Scientist: The target is a bacterial DUF2147 domain-containing protein, with this sequence: MRNFLTTIVLVLAVSLSAHAQSIVGKWKTIDDSTGKEKSIVEIYEKDGKYYGQVKKLLNPSKPNPKCDNCEGDEKGKPIEGLVIIKDLQKKGSEYTGGKITDPESGKQYKCTVKLNGKDKLDVRGYIGLSLIGRTQTWKKAD

The starting design is a 64-residue minibinder: SRYFSKEELEYVKEQIRELVKKGMSKEDARKLVELVERLYGEGEYEALFEIKELLKEMLGFKGV

Backbone model:
């Protein structure tokens, strides 16, 4: 009886602690030039891949801005609701193989994403050689 | 083939320094400076012009 109860508690504790932190959730982005919060992006999983959708623009320069320079189906669509991170795949502690769109220019960059502690997200965009890239740190929204 | 001047090499190094201010890692910056210096010494000027354009494009990334 006591050994069975101890085993159940250990299994439950291991199961609870096995809930790994994930990039899924809402994140606040920061404008590099002003230091102000720029948007809320929601990262979600679909069919084993990870995506990021703009949920809200926090300081838009005009009402309902559009992705005028986006390619294909995204050209002229509202930036709010746009899926700007696509096709990330979890590989260990990193999410790789994805793309990120800058909705102002419509330009796409290769993208990797990694958790930074409990409440931050490192989002790296790069182009051409993997050395030519930069990282932005996003904060958990709620 | 186009000639890549020493002045353009110094400008490329300046662009790399600007990217460090904007979140390029110091390790990546050191490796990239080493690469561009090697390419310059080898006379690989078309590769240097391509790197210059990629740096310009990356500096244009504003994020979301």
């Amino acid at each position: 009886m006591r050994n069975f109860l101890t085993t159940i508690v250990l299994v439950l504790a291991v199961s609870l602690s096995a809930h790994a932190q994930s990039i899924v959730g809402k994140w606040k982005t920061i404008d590099d030039s002003t230091g102000k919060e720029k948007s809320i992006v929601e990262i979600y999983e679909k069919d084993g891949k990870y995506y990021g959708q703009v949920k809200k623009l926090l300081n838009p320069s005009k009402p309902n801005p559009k992705c005028d320079n986006c390619e294909g189906d995204e050209k002229g669509k509202p930036i709010e609701g746009l899926v700007i991170i696509k096709d990330l795949q979890k590989k260990g502690s990193e999410y790789t193989g994805g793309k990120i769109t800058d909705p102002e220019s419509g330009k796409q960059y290769k993208c990797t994403v990694k958790l930074n502690g409990k409440d931050k997200l490192d989002v790296r965009g790069y182009i051409g050689l993997s050395l030519i890239g930069r990282t932005q740190t996003w904060k958990k929204a709620d | 083939s186009r000639y890549f001047s020493k002045e353009e090499l110094e400008y490329v190094k300046e662009q790399i320094r600007e990217l460090v201010k904007k979140g390029m890692s110091k390790e990546d910056a050191r490796k990239l400076v080493e690469l561009v210096e090697r390419l310059y010494g080898e006379g690989e000027y078309e590769a240097l012009f391509e790197i210059k354009e990629l740096l310009k494009e990356m500096l244009g990334f504003k994020g979301v």

Where does it sit?

Colleague: Against several strands and their adjoining loops, where the target presents hydrophobic Ile127, Leu131 and Ile132, aromatic Tyr109, and charged Asp102, Lys107, Arg124 and Arg134. The binder meets them with three helices, a connecting loop and its tail. Every structure and effect here is computed rather than measured.

Scientist: In the first round, would changing the binder's glutamate 57 to serine help or hurt the interaction?

Colleague: It's predicted to hurt. Glu57, in helix 3, forms a salt bridge with target Lys107, rests against Ile127 and makes a backbone hydrogen bond with Tyr109. The variant has no reliable pose, but losing the charge pair is a plausible cause. The parent, meaning the best design so far, stays unchanged.

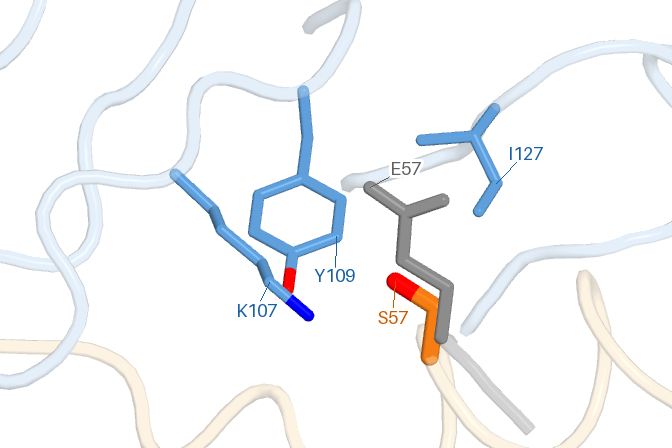
Glutamate 57 to serine, with the old side chain gray, the new one orange, and target Lys107, Tyr109 and Ile127 blue. Only one of the repeated predictions is pictured each time, with dashes for its possible hydrogen bonds; the discussion ignores those that don't recur across predictions.

Scientist: Would leucine 55 to valine, together with methionine 58 to tyrosine, hurt how this binder sticks?

Colleague: Yes, it's predicted to hurt badly. Both sit in helix 3, where Leu55 touches target Ile132 and Met58 nestles among the target's Tyr109, Gly125 to Ile127, and Ile132 to Arg134. A rigid ring may not fit there, though this round can't separate the changes.

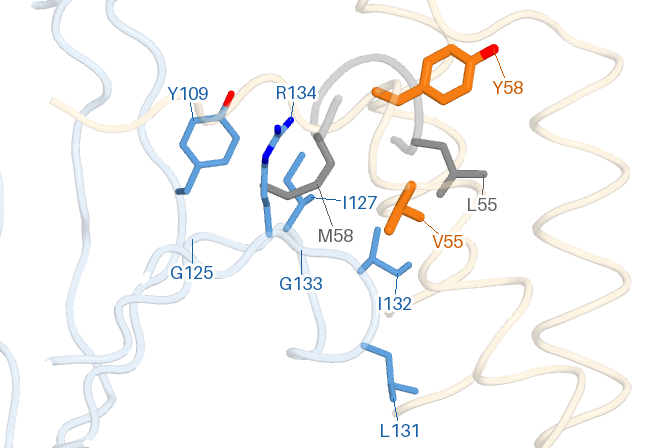
Methionine 58 to tyrosine and leucine 55 to valine, near target Tyr109, Ile127 and Ile132.

Scientist: Does glutamate 57 to serine plus methionine 58 to isoleucine do anything to binding?

Colleague: Yes, it greatly weakens predicted binding, leaving no dependable pose. The pair removes the charge facing target Lys107 and reshapes the side chain between target Tyr109 and Ile132, so either could contribute.

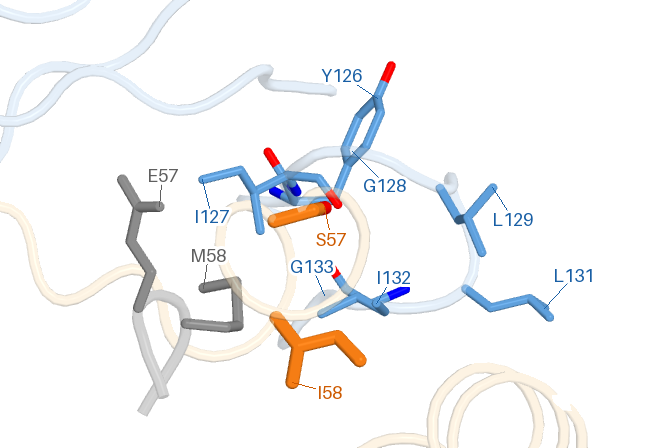
Methionine 58 to isoleucine and glutamate 57 to serine, laid onto the parent's pose beside target Tyr126, Ile127 and Ile132.

Scientist: Would methionine 58 to isoleucine alone outcompete the parent?

Colleague: No, it's expected to lose by a wide margin, even with binder Glu57 intact. Isoleucine is hydrophobic too, but shorter and branched near the backbone. The pocket probably needs methionine's slender, flexible reach.

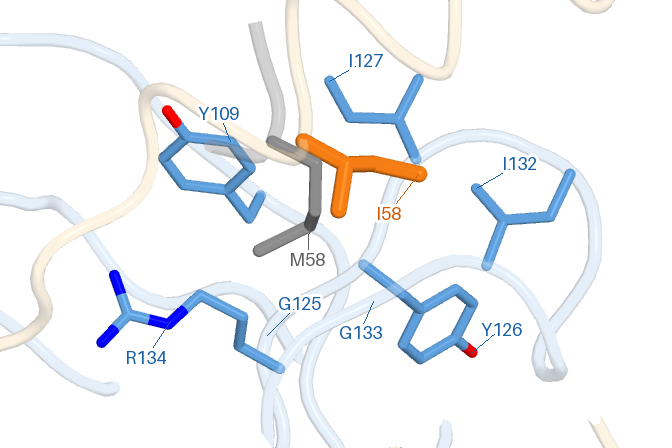
Methionine 58 to isoleucine, among target Tyr109, Gly125, Ile132 and Arg134.

Scientist: Does the phenylalanine 61 to glutamine variant show enhanced affinity?

Colleague: No, predicted affinity is sharply diminished. Phe61, in the tail, lies against target Ile100, Asp102, Tyr109 and Arg134. Glutamine could in principle keep the backbone hydrogen bond to Arg134, so the likelier loss is the ring's broad nonpolar surface.

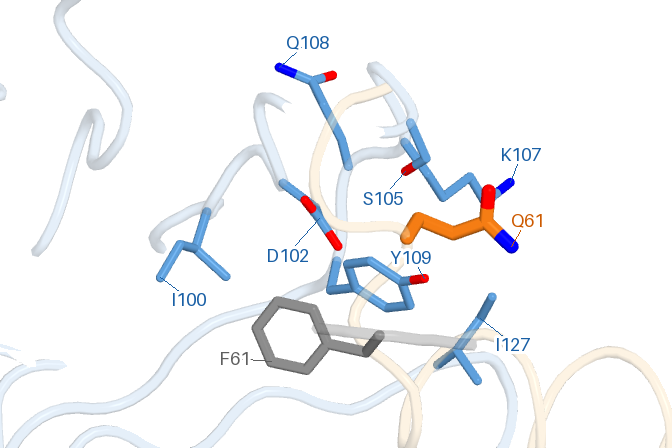
Phenylalanine 61 to glutamine, overlaid on the parent's pose near target Ile100, Asp102 and Tyr109.

Scientist: Would methionine 24 to leucine help or hurt?

Colleague: It should hurt a lot, by the prediction. Met24, in the loop after helix 1, leans on target Ile132. That contact hardly explains why so conservative a change loses a credible pose; perhaps branching disturbs the loop.

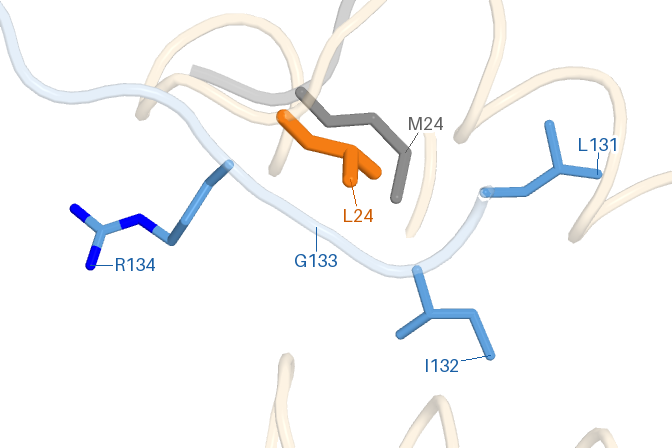
Methionine 24 to leucine, placed on the parent's pose by target Leu131, Ile132 and Arg134.

Scientist: Would methionine 58 to arginine hurt the binder's hold?

Colleague: Yes, severely, in the model. Arginine is long and flexible, but it would bring a bulky positive group into a largely nonpolar pocket beside target Arg134. Taken with the other replacements, it suggests both shape and hydrophobicity matter.

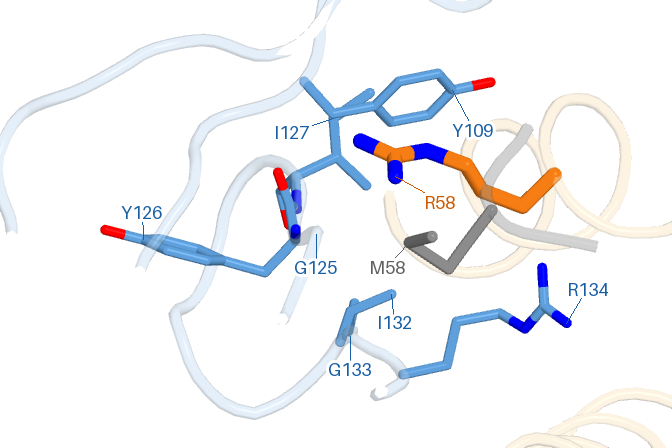
Methionine 58 to arginine, laid onto the parent's pose among target Tyr109, Ile127 and Arg134.

Scientist: Does methionine 24 to glutamine have any effect?

Colleague: Yes, computed binding is much weaker. Glutamine is unbranched near the backbone, like methionine, but offers target Ile132 a polar amide. Since leucine also loses, the position may need methionine's shape and its greasiness together. The starting design is still the parent.

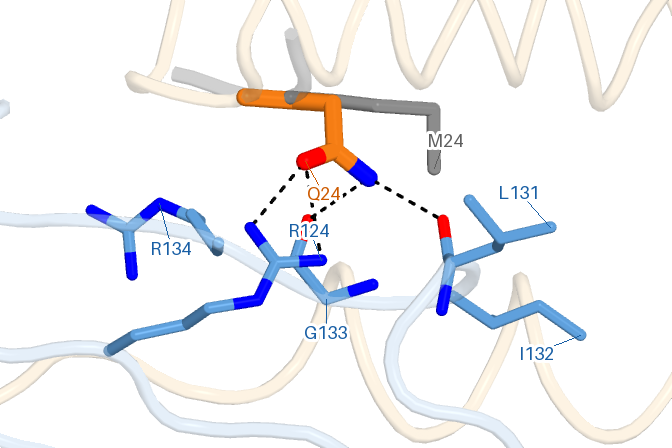
Methionine 24 to glutamine, near target Arg124, Ile132 and Arg134.

Scientist: Would leucine 54 to asparagine with glycine 60 to glutamate outcompete it?

Colleague: Yes, the prediction says it would. Both are in helix 3. Leu54 touches target Ile127, Gly128 and Ile132, and Asn54 keeps the isoleucine contacts. Gly60 only grazes target Asp102 and Tyr109, whereas Glu60 forms a salt bridge with target Lys107. That pairing may help, but neither change is tested alone. Both carry forward.

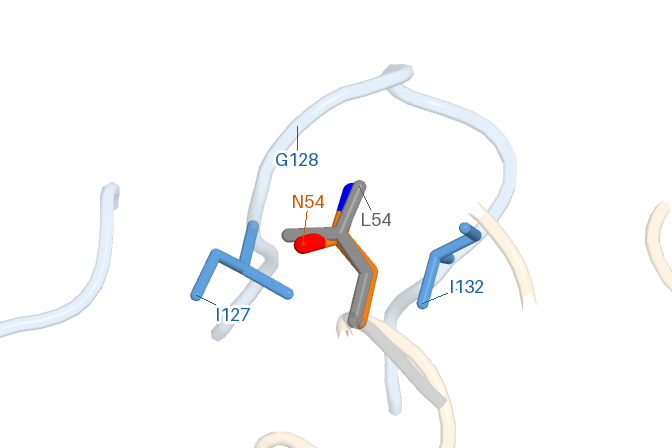
Leucine 54 to asparagine, beside target Ile127, Gly128 and Ile132.

Scientist: On this new parent, does glutamate 57 to serine enhance affinity?

Colleague: Yes, modelled affinity is enhanced, and the serine stays. In this parent, Glu57 touches target Lys107 and Ile127 but has no salt bridge. Ser57 gives up that packing, keeps the backbone hydrogen bond with target Tyr109 and adds a side-chain one. Binder Leu32 and Ile51 also gain contacts with target Leu131 and Leu129, respectively. The reversal from the first round may arise because Glu60 now pairs with the lysine, freeing position 57.

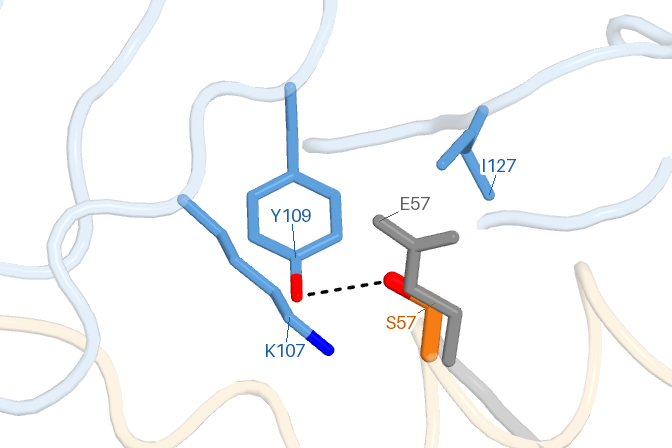
Glutamate 57 to serine, with target Lys107, Tyr109 and Ile127.

Scientist: Would leucine 19 to alanine plus leucine 32 to methionine help or hurt?

Colleague: Hurt, with a large predicted loss. Leu19, in helix 1, just brushes target Arg134, while Leu32, in helix 2, presses against target Leu131 and Ile132. Either change might upset packing within the binder or against the target; without a trustworthy pose, the cause stays open.

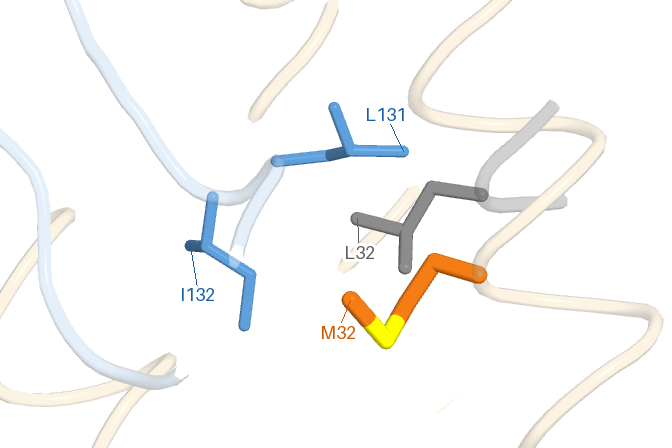
Leucine 32 to methionine, beside target Leu131 and Ile132.

Scientist: Would leucine 32 to phenylalanine, on its own, hurt binding?

Colleague: Yes, it's expected to hurt greatly. The ring is hydrophobic but probably too bulky for leucine's place against target Leu131 and Ile132. The parent keeps both its leucines.

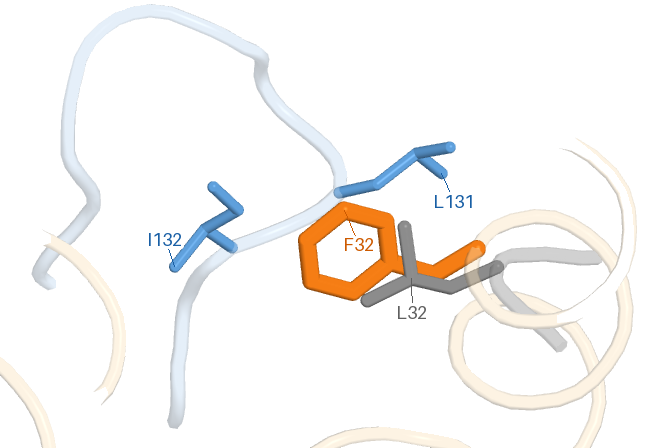
Leucine 32 to phenylalanine, next to target Leu131 and Ile132.

Scientist: Does aspartate 28 to leucine with lysine 62 to asparagine do anything?

Colleague: Yes, predicted binding falls steeply. Asp28, in helix 2, touches target Leu131 and forms a salt bridge with Arg124, which leucine cannot make. Lys62, in the tail, has backbone hydrogen bonds with target Lys38 and Asp102. The missing charge pair is a reasonable suspect, but the changes aren't separated, and neither is kept.

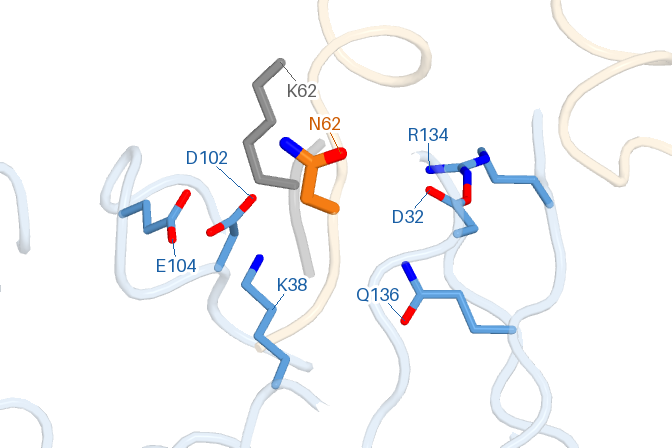
Lysine 62 to asparagine, near target Lys38, Asp102 and Glu104.

Scientist: Would the glycine 63 to phenylalanine variant outcompete the parent?

Colleague: Yes, it's predicted to, and it becomes the parent. Gly63, in the tail, scarcely reaches the target. Phe63 settles against target Ile100, Val123, Arg134, Thr135 and Gln136, apparently filling space that glycine leaves empty. It also takes over from binder Lys62 the backbone hydrogen bond to target Lys38. Meanwhile, target Arg134 gains packing from binder Leu19 and a backbone hydrogen bond with Met58.

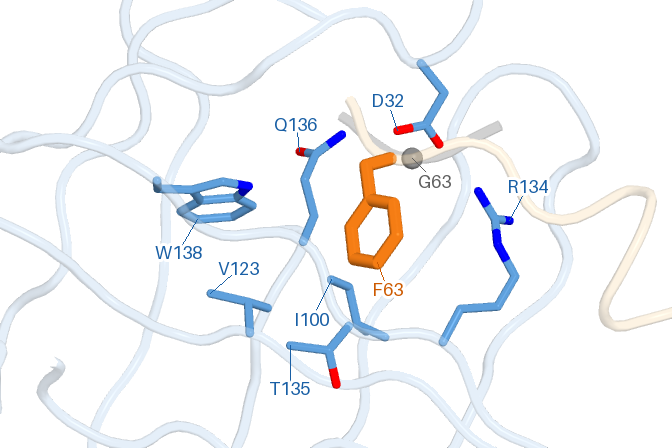
Glycine 63 to phenylalanine, among target Ile100, Val123, Arg134 and Gln136.

Scientist: Does lysine 31 to valine give enhanced affinity?

Colleague: No, computed affinity is comparable, so Lys31 stays. From helix 2, either side chain touches target Leu131, which suggests that contact needs some hydrocarbon but no charge.

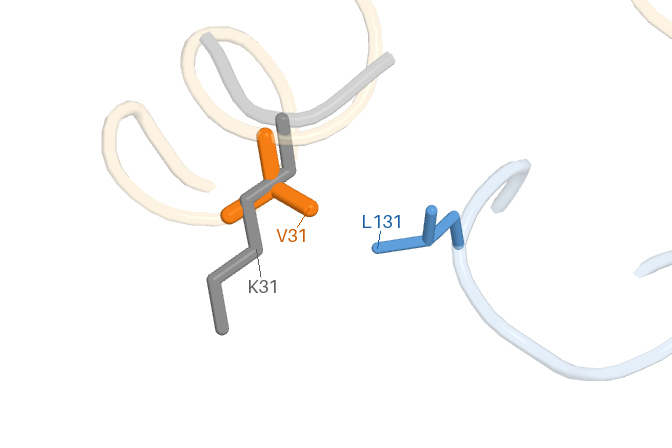
Lysine 31 to valine, beside target Leu131.

Scientist: Would lysine 62 to arginine help or hurt?

Colleague: Neither, really, in the prediction. Arg62 keeps the backbone hydrogen bond to target Asp102 and adds a salt bridge to Glu104. Charge pairs open to water often yield little, which may apply here. The parent retains lysine.

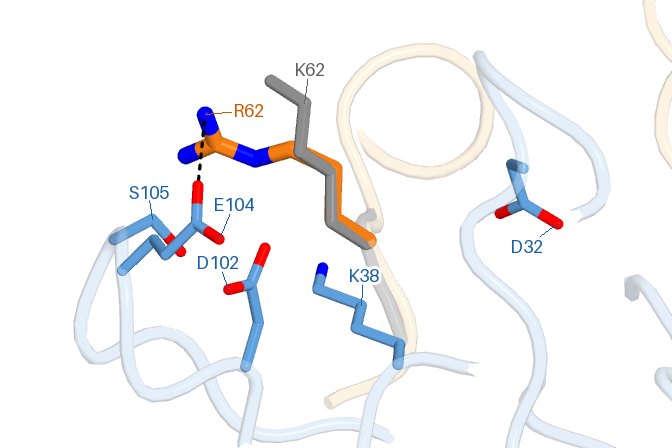
Lysine 62 to arginine, with target Lys38, Asp102 and Glu104.

Scientist: Would leucine 19 to valine hurt how the binder sticks?

Colleague: No, no real effect is expected, and the parent stands. Val19 still touches target Arg134, although binder Leu55 loses contact with target Ile132. A somewhat smaller hydrophobic residue seems adequate here.

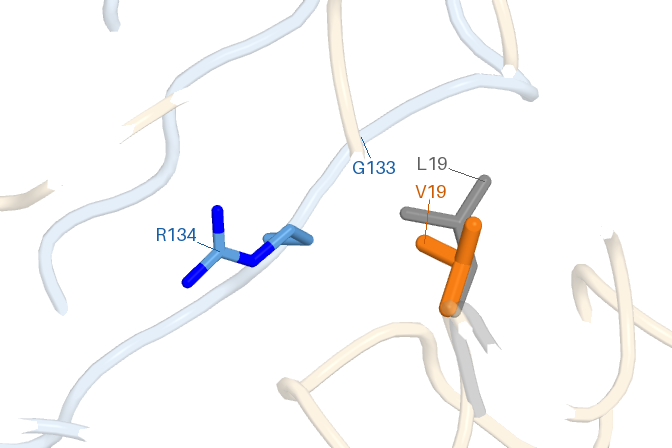
Leucine 19 to valine, near target Gly133 and Arg134.

Scientist: Which design comes out best overall?

Colleague: The one combining leucine 54 to asparagine, glutamate 57 to serine, glycine 60 to glutamate and glycine 63 to phenylalanine. Its modelled interface is confident, and it's predicted to bind far better than the start. Its sequence is: SRYFSKEELEYVKEQIRELVKKGMSKEDARKLVELVERLYGEGEYEALFEIKENLKSMLEFKFV

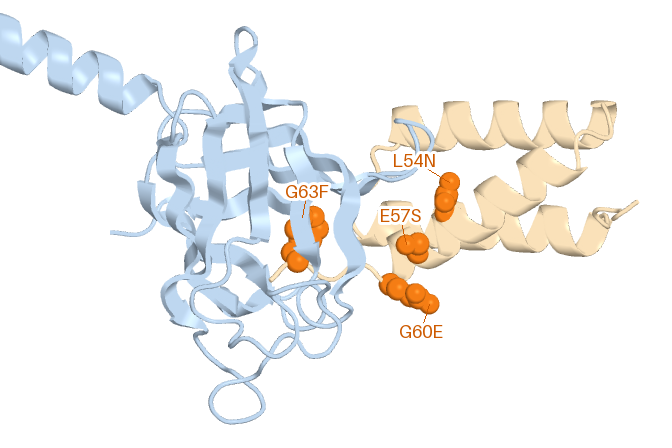
The whole final complex, with the target pale blue, the binder pale orange, and side chains that differ from the start as orange spheres.

Scientist: So what does this target want from a binder?

Colleague: The predictions favor closely fitted hydrophobic side chains: binder Met58 between target Tyr109 and Ile132, Met24 and Leu32 against that same isoleucine, and aromatic Phe61 and Phe63 around target Ile100. Among polar contacts, they favor a design with Glu60 facing target Lys107, tested only alongside Asn54, and Asp28 retained opposite target Arg124. A small hydrogen-bonding serine at 57 is favored once Asn54 and Glu60 are present.

Binder positions 19, 31 and 62 tolerate some substitution without predicted gain. The predictions argue against branched, aromatic or charged replacements at 58, leucine or glutamine at 24, a bulky ring at 32, a polar amide at 61, and leaving target Lys107 without an acidic partner.